# Mutating a minibinder against a cyanobacterial TNase-like protein

The target is a TNase-like domain-containing protein from Cyanophyceae, possibly a single domain of it. The site is an exposed strand and the neighbouring helix and loops, approached by a 74-residue minibinder.

Target sequence: MCGIDAPELDQPLGYESRDFARSLVAAAGNNIILMPIEKDRYGRTVAEVFVVLKDGQEQSLQEELLKSGLAYVYQRYISGCFNAESMKEAEAIAVSKRIGVWSGNHEKPWDYRKRKR

Starting binder: PPGDIPVEVEREPTGDGGLIYRAKGPTFRVIFILPPSMVDASLRDIVAELEPILSREEREAIVMALEEDRAAHQ

Here is the predicted structure of the unmutated complex.
Amino acid sequence: MCGIDAPELDQPLGYESRDFARSLVAAAGNNIILMPIEKDRYGRTVAEVFVVLKDGQEQSLQEELLKSGLAYVYQRYISGCFNAESMKEAEAIAVSKRIGVWSGNHEKPWDYRKRKR
Amino acid sequence: PPGDIPVEVEREPTGDGGLIYRAKGPTFRVIFILPPSMVDASLRDIVAELEPILSREEREAIVMALEEDRAAHQ
């Protein structure tokens, strides 16, 4: 997903982040919009993901994960995302409420991956 | 193949050289909005973005259906 980085499955909150994302999709009746934007400099596809609610409104999956403290803004790659400002605002909500990855001392996923190399 | 998840695909070229795919399965709908720079990108890599939210079987069925449609429209 564009501009965010969630805990790895074997990190604290890894399963919670995945399960939350799946619950949002299920609540929308598994109605998904995927907008690939580009490949990053490592060849990975960068995409924005939305769910479509029953009233036709679109809900950003990245913003909801950030707002719940289940992902981090990944500053290196966020500038290319359509929702960059909304995502930064969503993360700030989680920070101010000290929820999820902000409710204690959590290692960033990118640091975790480097340490586990 | 028997037992595979059936996926119906509709494609819609956009006026800017992009492409929309609408993939519909028994329990899901996924709309892929491909900008012009991504119309030839790997469909497997694009569908892999759904890894957190759709099962491996659902993703593979989508990939197969999208690749079949792309091949039919070359």

Every structure and binding outcome here is computed, not measured.

At the start, the binder's third strand pairs with the target through backbone hydrogen bonds to Asn30, Ile32 and Leu34. The binder's first helix and the following loop cover target Ala21, Val25, Ile32, Leu34 and Pro36. Each trial mutates the incumbent, the best design so far.

## Trial 1: I33V + L34P + E49N + I53V

This variant is predicted to bind worse than the start. Binder Val33 loses its packing on target Ile33 and Met35, and Val53 no longer reaches target Ile32 or Leu61. Binder Asn49 adds hydrogen bonds to the target backbone, while Pro34 still touches target Pro36. Thinner packing or a proline in the strand could be responsible.

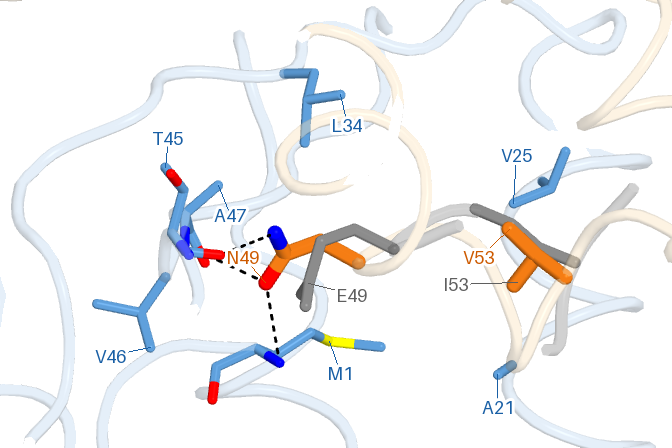
E49N and I53V near target Met1, Ala21, Val25 and Ala47, with old side chains gray, new ones orange and target residues blue. These views use one predicted model apiece and draw its polar contacts as dashes; the discussion ignores those that don't recur across predictions.

## Trial 2: P35L + S37V + M38Y + L50I

Predicted binding is essentially unchanged, and the incumbent stays. In the binder's loop, Tyr38 gains hydrogen bonds to the backbone of target Ile37 and Glu38, but Leu35 only grazes target Pro36 and Val37 has no stable contact. Binder Ile50 packs on target Ile32 as well as Leu34. Gains and losses may cancel.

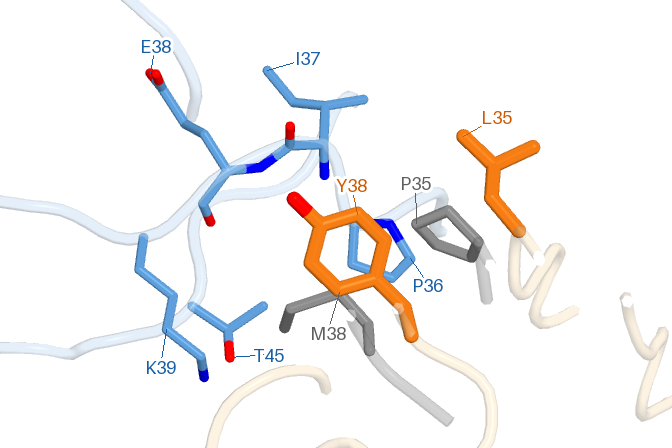
M38Y and P35L beside target Pro36, Ile37 and Glu38.

## Trial 3: T27Y + I31V + L34W

The combination scores below the incumbent. The backbone hydrogen bonds at binder positions 27 and 31 survive, but the shorter Val31 stops packing on target Ile33, a plausible cost. The bulky binder Trp34 finds no partner beyond target Pro36.

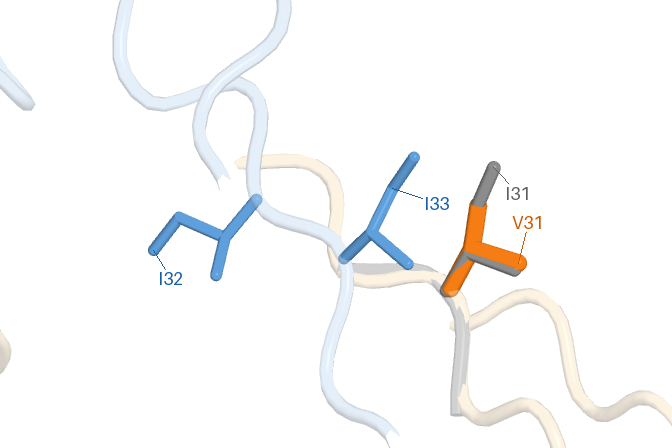
I31V beside target Ile32 and Ile33.

## Trial 4: I33V + L34K

This pair is predicted to impair binding. Binder Val33 keeps target Met35 but loses target Ile33. Binder Lys34 lies against target Pro36 as leucine did, bringing a charge with no partner. Either mutation could account for the decline.

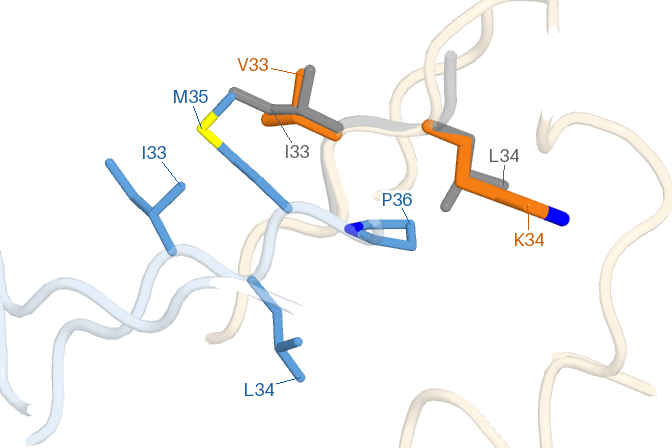
I33V and L34K against target Ile33, Met35 and Pro36.

## Trial 5: V30L + I33L

The result is expected to be a weaker binder. Both strand leucines keep their predecessors' contacts, although binder Met38 leaves target Pro36 and binder Leu54 leaves target Ile32. Beta-branched residues generally suit strands better than leucine, which may matter here.

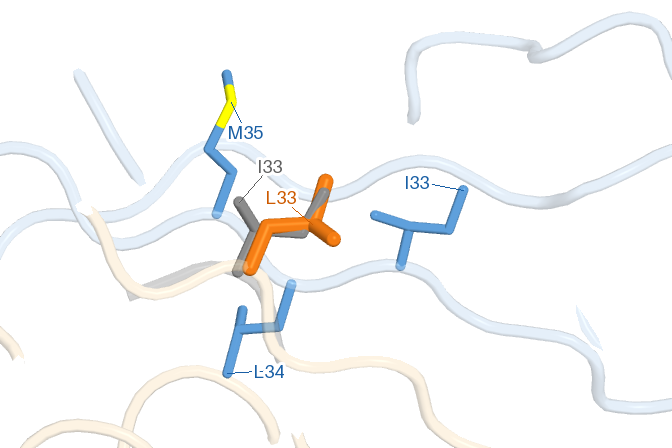
I33L beside target Ile33, Leu34 and Met35.

## Trial 6: T14L + V30P + I53V + L54A

This design is inferior by the score. Target Ile32 loses most of its cover from binder positions 30, 53 and 54, along with its backbone hydrogen bond to binder Arg29. Proline, which cannot donate a backbone hydrogen bond, may be disturbing the strand. Binder position 14 is off the interface.

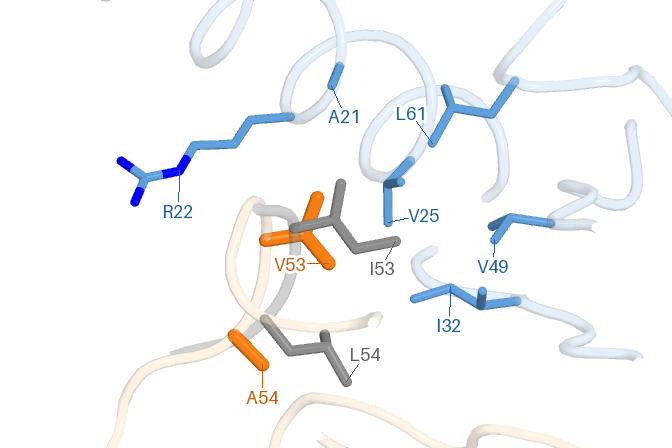
I53V and L54A near target Ala21, Val25 and Ile32.

## Trial 7: I31F + F32A + E68R

These mutations are predicted to improve binding, and the variant becomes the incumbent. Binder Phe31 keeps the strand pairing and offers target Ile33 a broader hydrophobic face. Binder Ala32 largely releases target Leu34, which binder Ile46 now touches, so removing the ring may let the helix settle closer. Binder Arg68 has no lasting contact. The salt bridge from binder Asp45 to target Lys39 disappears, suggesting it is dispensable.

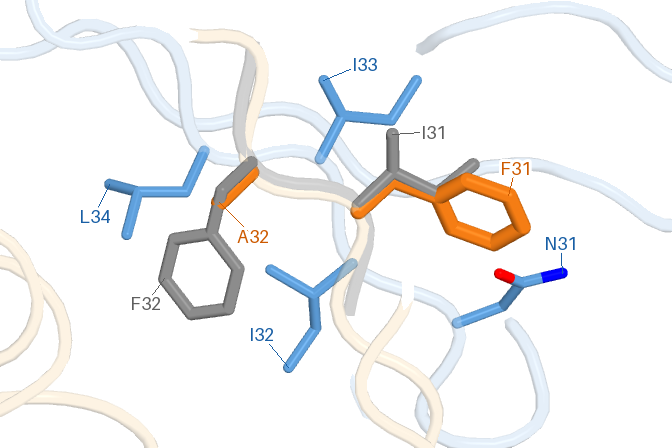
I31F and F32A along target Ile32, Ile33 and Leu34.

## Trial 8: F28L + I46A + E49V + D69S

The variant scores above the incumbent and replaces it. In the binder's helix, Val49 trades glutamate's hydrogen bonds for packing on target Met1, Leu34 and Ala47, while Ala46 withdraws from target Leu34 and Pro36. A compact nonpolar side chain plausibly suits this patch better than a carboxylate that is costly to bury, though no trial isolates it. Binder positions 28 and 69 have little or no contact before or after.

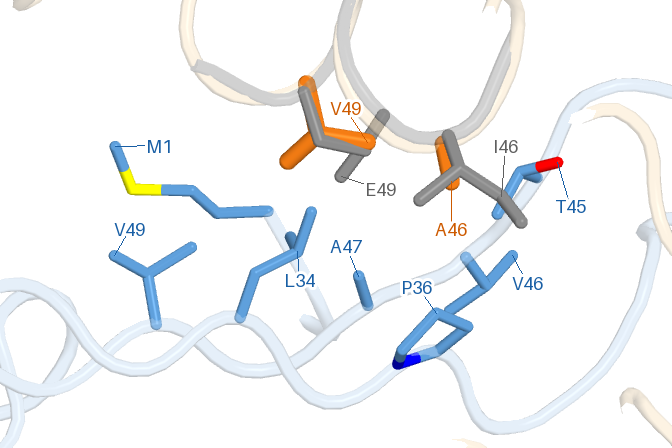
E49V and I46A near target Met1, Leu34, Pro36 and Ala47.

## Trial 9: P1G + I53V

This pair is predicted to bind better, and both mutations are carried forward. Binder Val53 keeps target Ala21, Arg22 and Val25 but gives up Leu61, and Gly1 is away from the interface. The contacts do not explain the gain. I53V also appeared in two losing variants, so its companions probably matter.

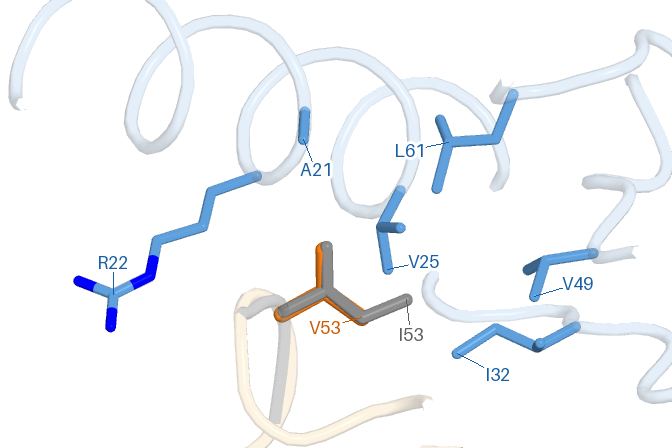
I53V facing target Ala21, Arg22 and Val25.

## Trial 10: L34K + P35K

The two lysines are predicted to impair binding severely. Binder Lys34 shifts from target Pro36 to Met35, and Lys35 hydrogen-bonds to the backbone of target Ile37. The strand pairing rearranges: binder Thr27 and Arg29 lose target Asn30, and target Ile32 bonds to binder Val30 in place of Phe31. That slippage is a likely cause.

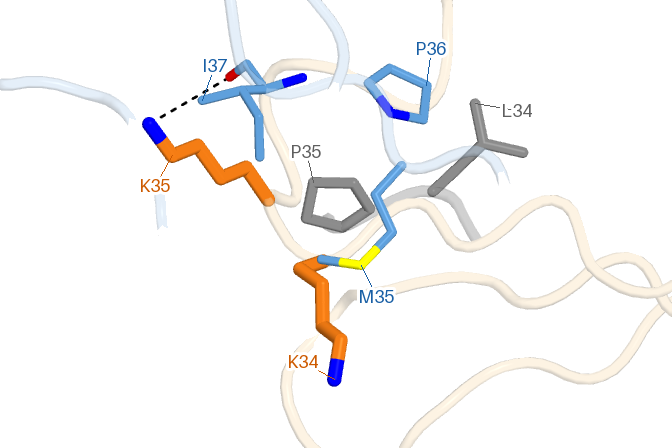
P35K and L34K beside target Met35, Pro36 and Ile37.

## Trial 11: S37G + A46G + L50F + L54P

This design scores far below the incumbent, and no reliable binding arrangement emerges. In the incumbent, binder Leu50 fits against target Ile32, Leu34 and Val49, and binder Leu54 covers target Ile32. Phenylalanine may crowd that patch, while glycine at 46 could loosen the helix and proline at 54 distort the following loop.

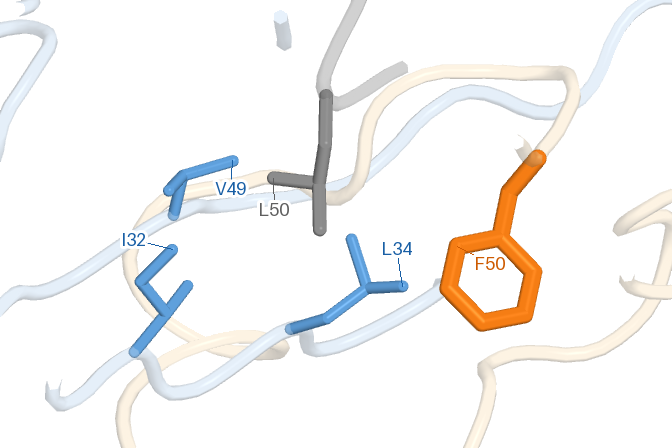
L50F near target Ile32, Leu34 and Val49, with the variant laid onto the earlier design's pose.

## Trial 12: T27F + R29F + A46E + V49P

A much weaker binder is expected. Both phenylalanines preserve the backbone hydrogen bonds, and binder Glu46 hardly engages the target. Binder Pro49 loses target Met1 and probably strains its helix; nearby, binder Leu50 loses target Ile32. The Asp45 salt bridge to target Lys39 returns without rescuing the design.

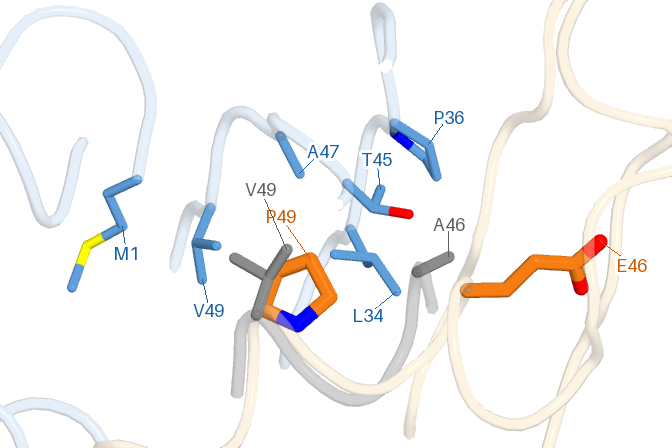
V49P and A46E near target Met1, Leu34, Thr45 and Ala47.

## Trial 13: T27L + S42N

The variant scores level with the incumbent, which is retained. Binder position 27 bonds to target Asn30 through its backbone, which leucine does equally well, and position 42 has no stable contact either way. Binder Phe31 loses its packing on target Ile33 at no evident cost.

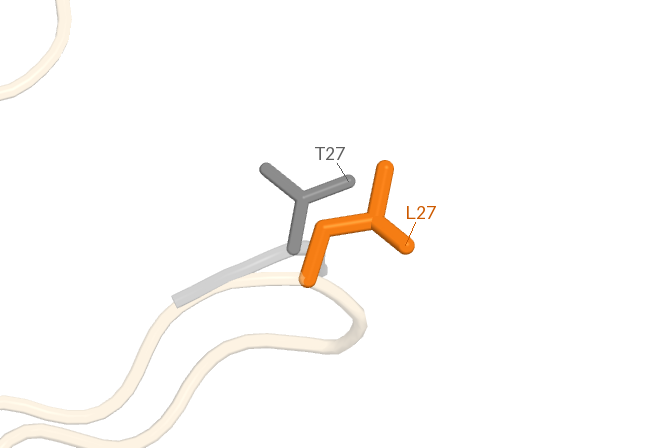
T27L, with no target residue close enough to be drawn.

## Trial 14: F31W + P35I + L50F + V53D

This set is predicted to bind far worse, and the model cannot place it with confidence. Aspartate at binder position 53 would put a charge against the nonpolar target Ala21 and Val25, and phenylalanine again enlarges position 50. The strand's Trp31 and the loop's Ile35 may also contribute.

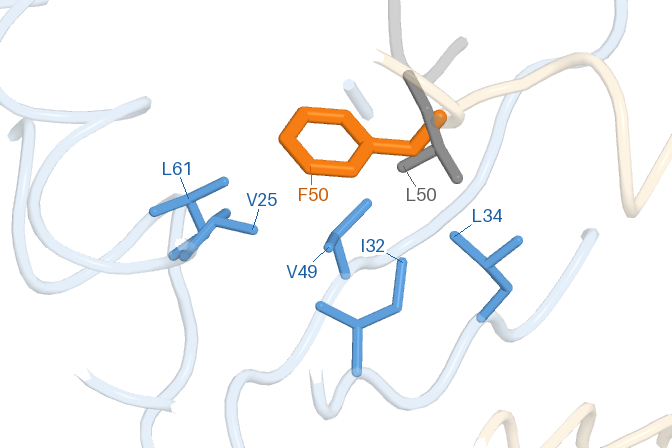
L50F near target Val25, Ile32, Leu34 and Val49.

## Trial 15: S37N + A46E + L50Y

The design is markedly inferior by the score. Binder Tyr50 keeps target Ile32 and Val49 but loses Leu34. Binder Glu46 presses a charged side chain against target Leu34 and Ala47, and binder Val49 loses both. The larger residues seem to push the helix out of its fit. Binder Asn37, like serine, only brushes target Ile37.

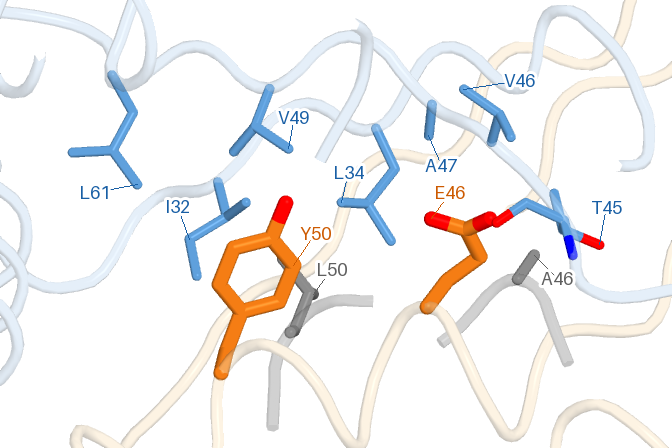
L50Y and A46E near target Ile32, Leu34, Ala47 and Val49.

## Trial 16: T27S + R29I + I33V

Predicted binding holds about steady, so the incumbent stands. All three positions keep their backbone hydrogen bonds, although binder Ile29 loses target Asn31 and Val33 loses target Ile33. Valine at 33 is tolerated here, so it need not explain the earlier declines.

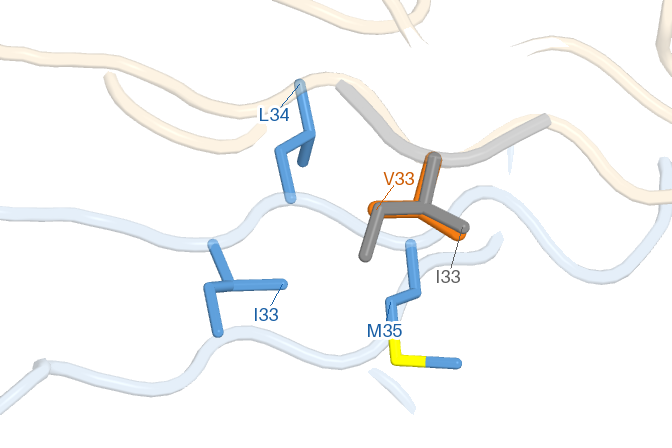
I33V beside target Ile33, Leu34 and Met35.

## Trial 17: R29V + P35T + D45H + V49Q

These mutations are predicted to impair binding sharply. Binder Gln49 hydrogen-bonds to the backbone of target Met1 but leaves target Leu34, possibly a poor trade. Binder His45 packs on target Thr45, Thr35 only skims target Glu38, and Val29 keeps its strand pairing while losing target Asn31.

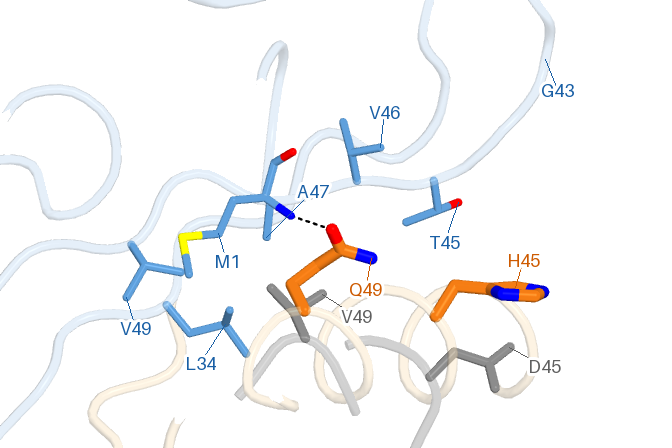
V49Q and D45H near target Met1, Leu34, Thr45 and Ala47.

## The final design

The best design comes from trial 9 and carries P1G + F28L + I31F + F32A + I46A + E49V + I53V + E68R + D69S. It is predicted to bind far better than the start, with a confidently modelled interface.

Final binder: GPGDIPVEVEREPTGDGGLIYRAKGPTLRVFAILPPSMVDASLRDAVAVLEPVLSREEREAIVMALERSRAAHQ

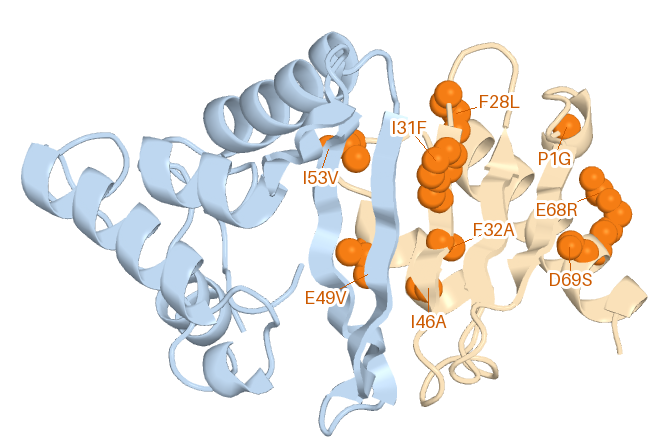
The final complex, with the target pale blue, the binder pale orange and side chains that differ from the start as orange spheres.

## What this target wants

The predictions favor a binder that pairs with target Asn30, Ile32 and Leu34 through the backbone of positions 27, 29, 31 and 33. Side chains can vary at 27 and 29. The best design has phenylalanine at 31 and isoleucine at 33 over target Ile33 and Met35, with Leu34 and Met38 on target Pro36. Every variant that replaces binder Leu34 scores lower.

Beside the strand, the predictions favor compact aliphatic residues in the binder: Val49 on target Met1, Leu34 and Ala47, Leu50 and Leu54 on target Ile32, and Val53 on target Ala21 and Val25, with alanines at 32 and 46 apparently leaving room.

They disfavor aromatics at 50, glutamate at 46, aspartate at 53, lysine at 34, and new prolines in the paired strand or first helix. Each was tried only alongside other mutations, so these cautions are inferences. Overall, intact strand pairing and snug nonpolar packing appear to count for more than extra hydrogen bonds or a salt bridge.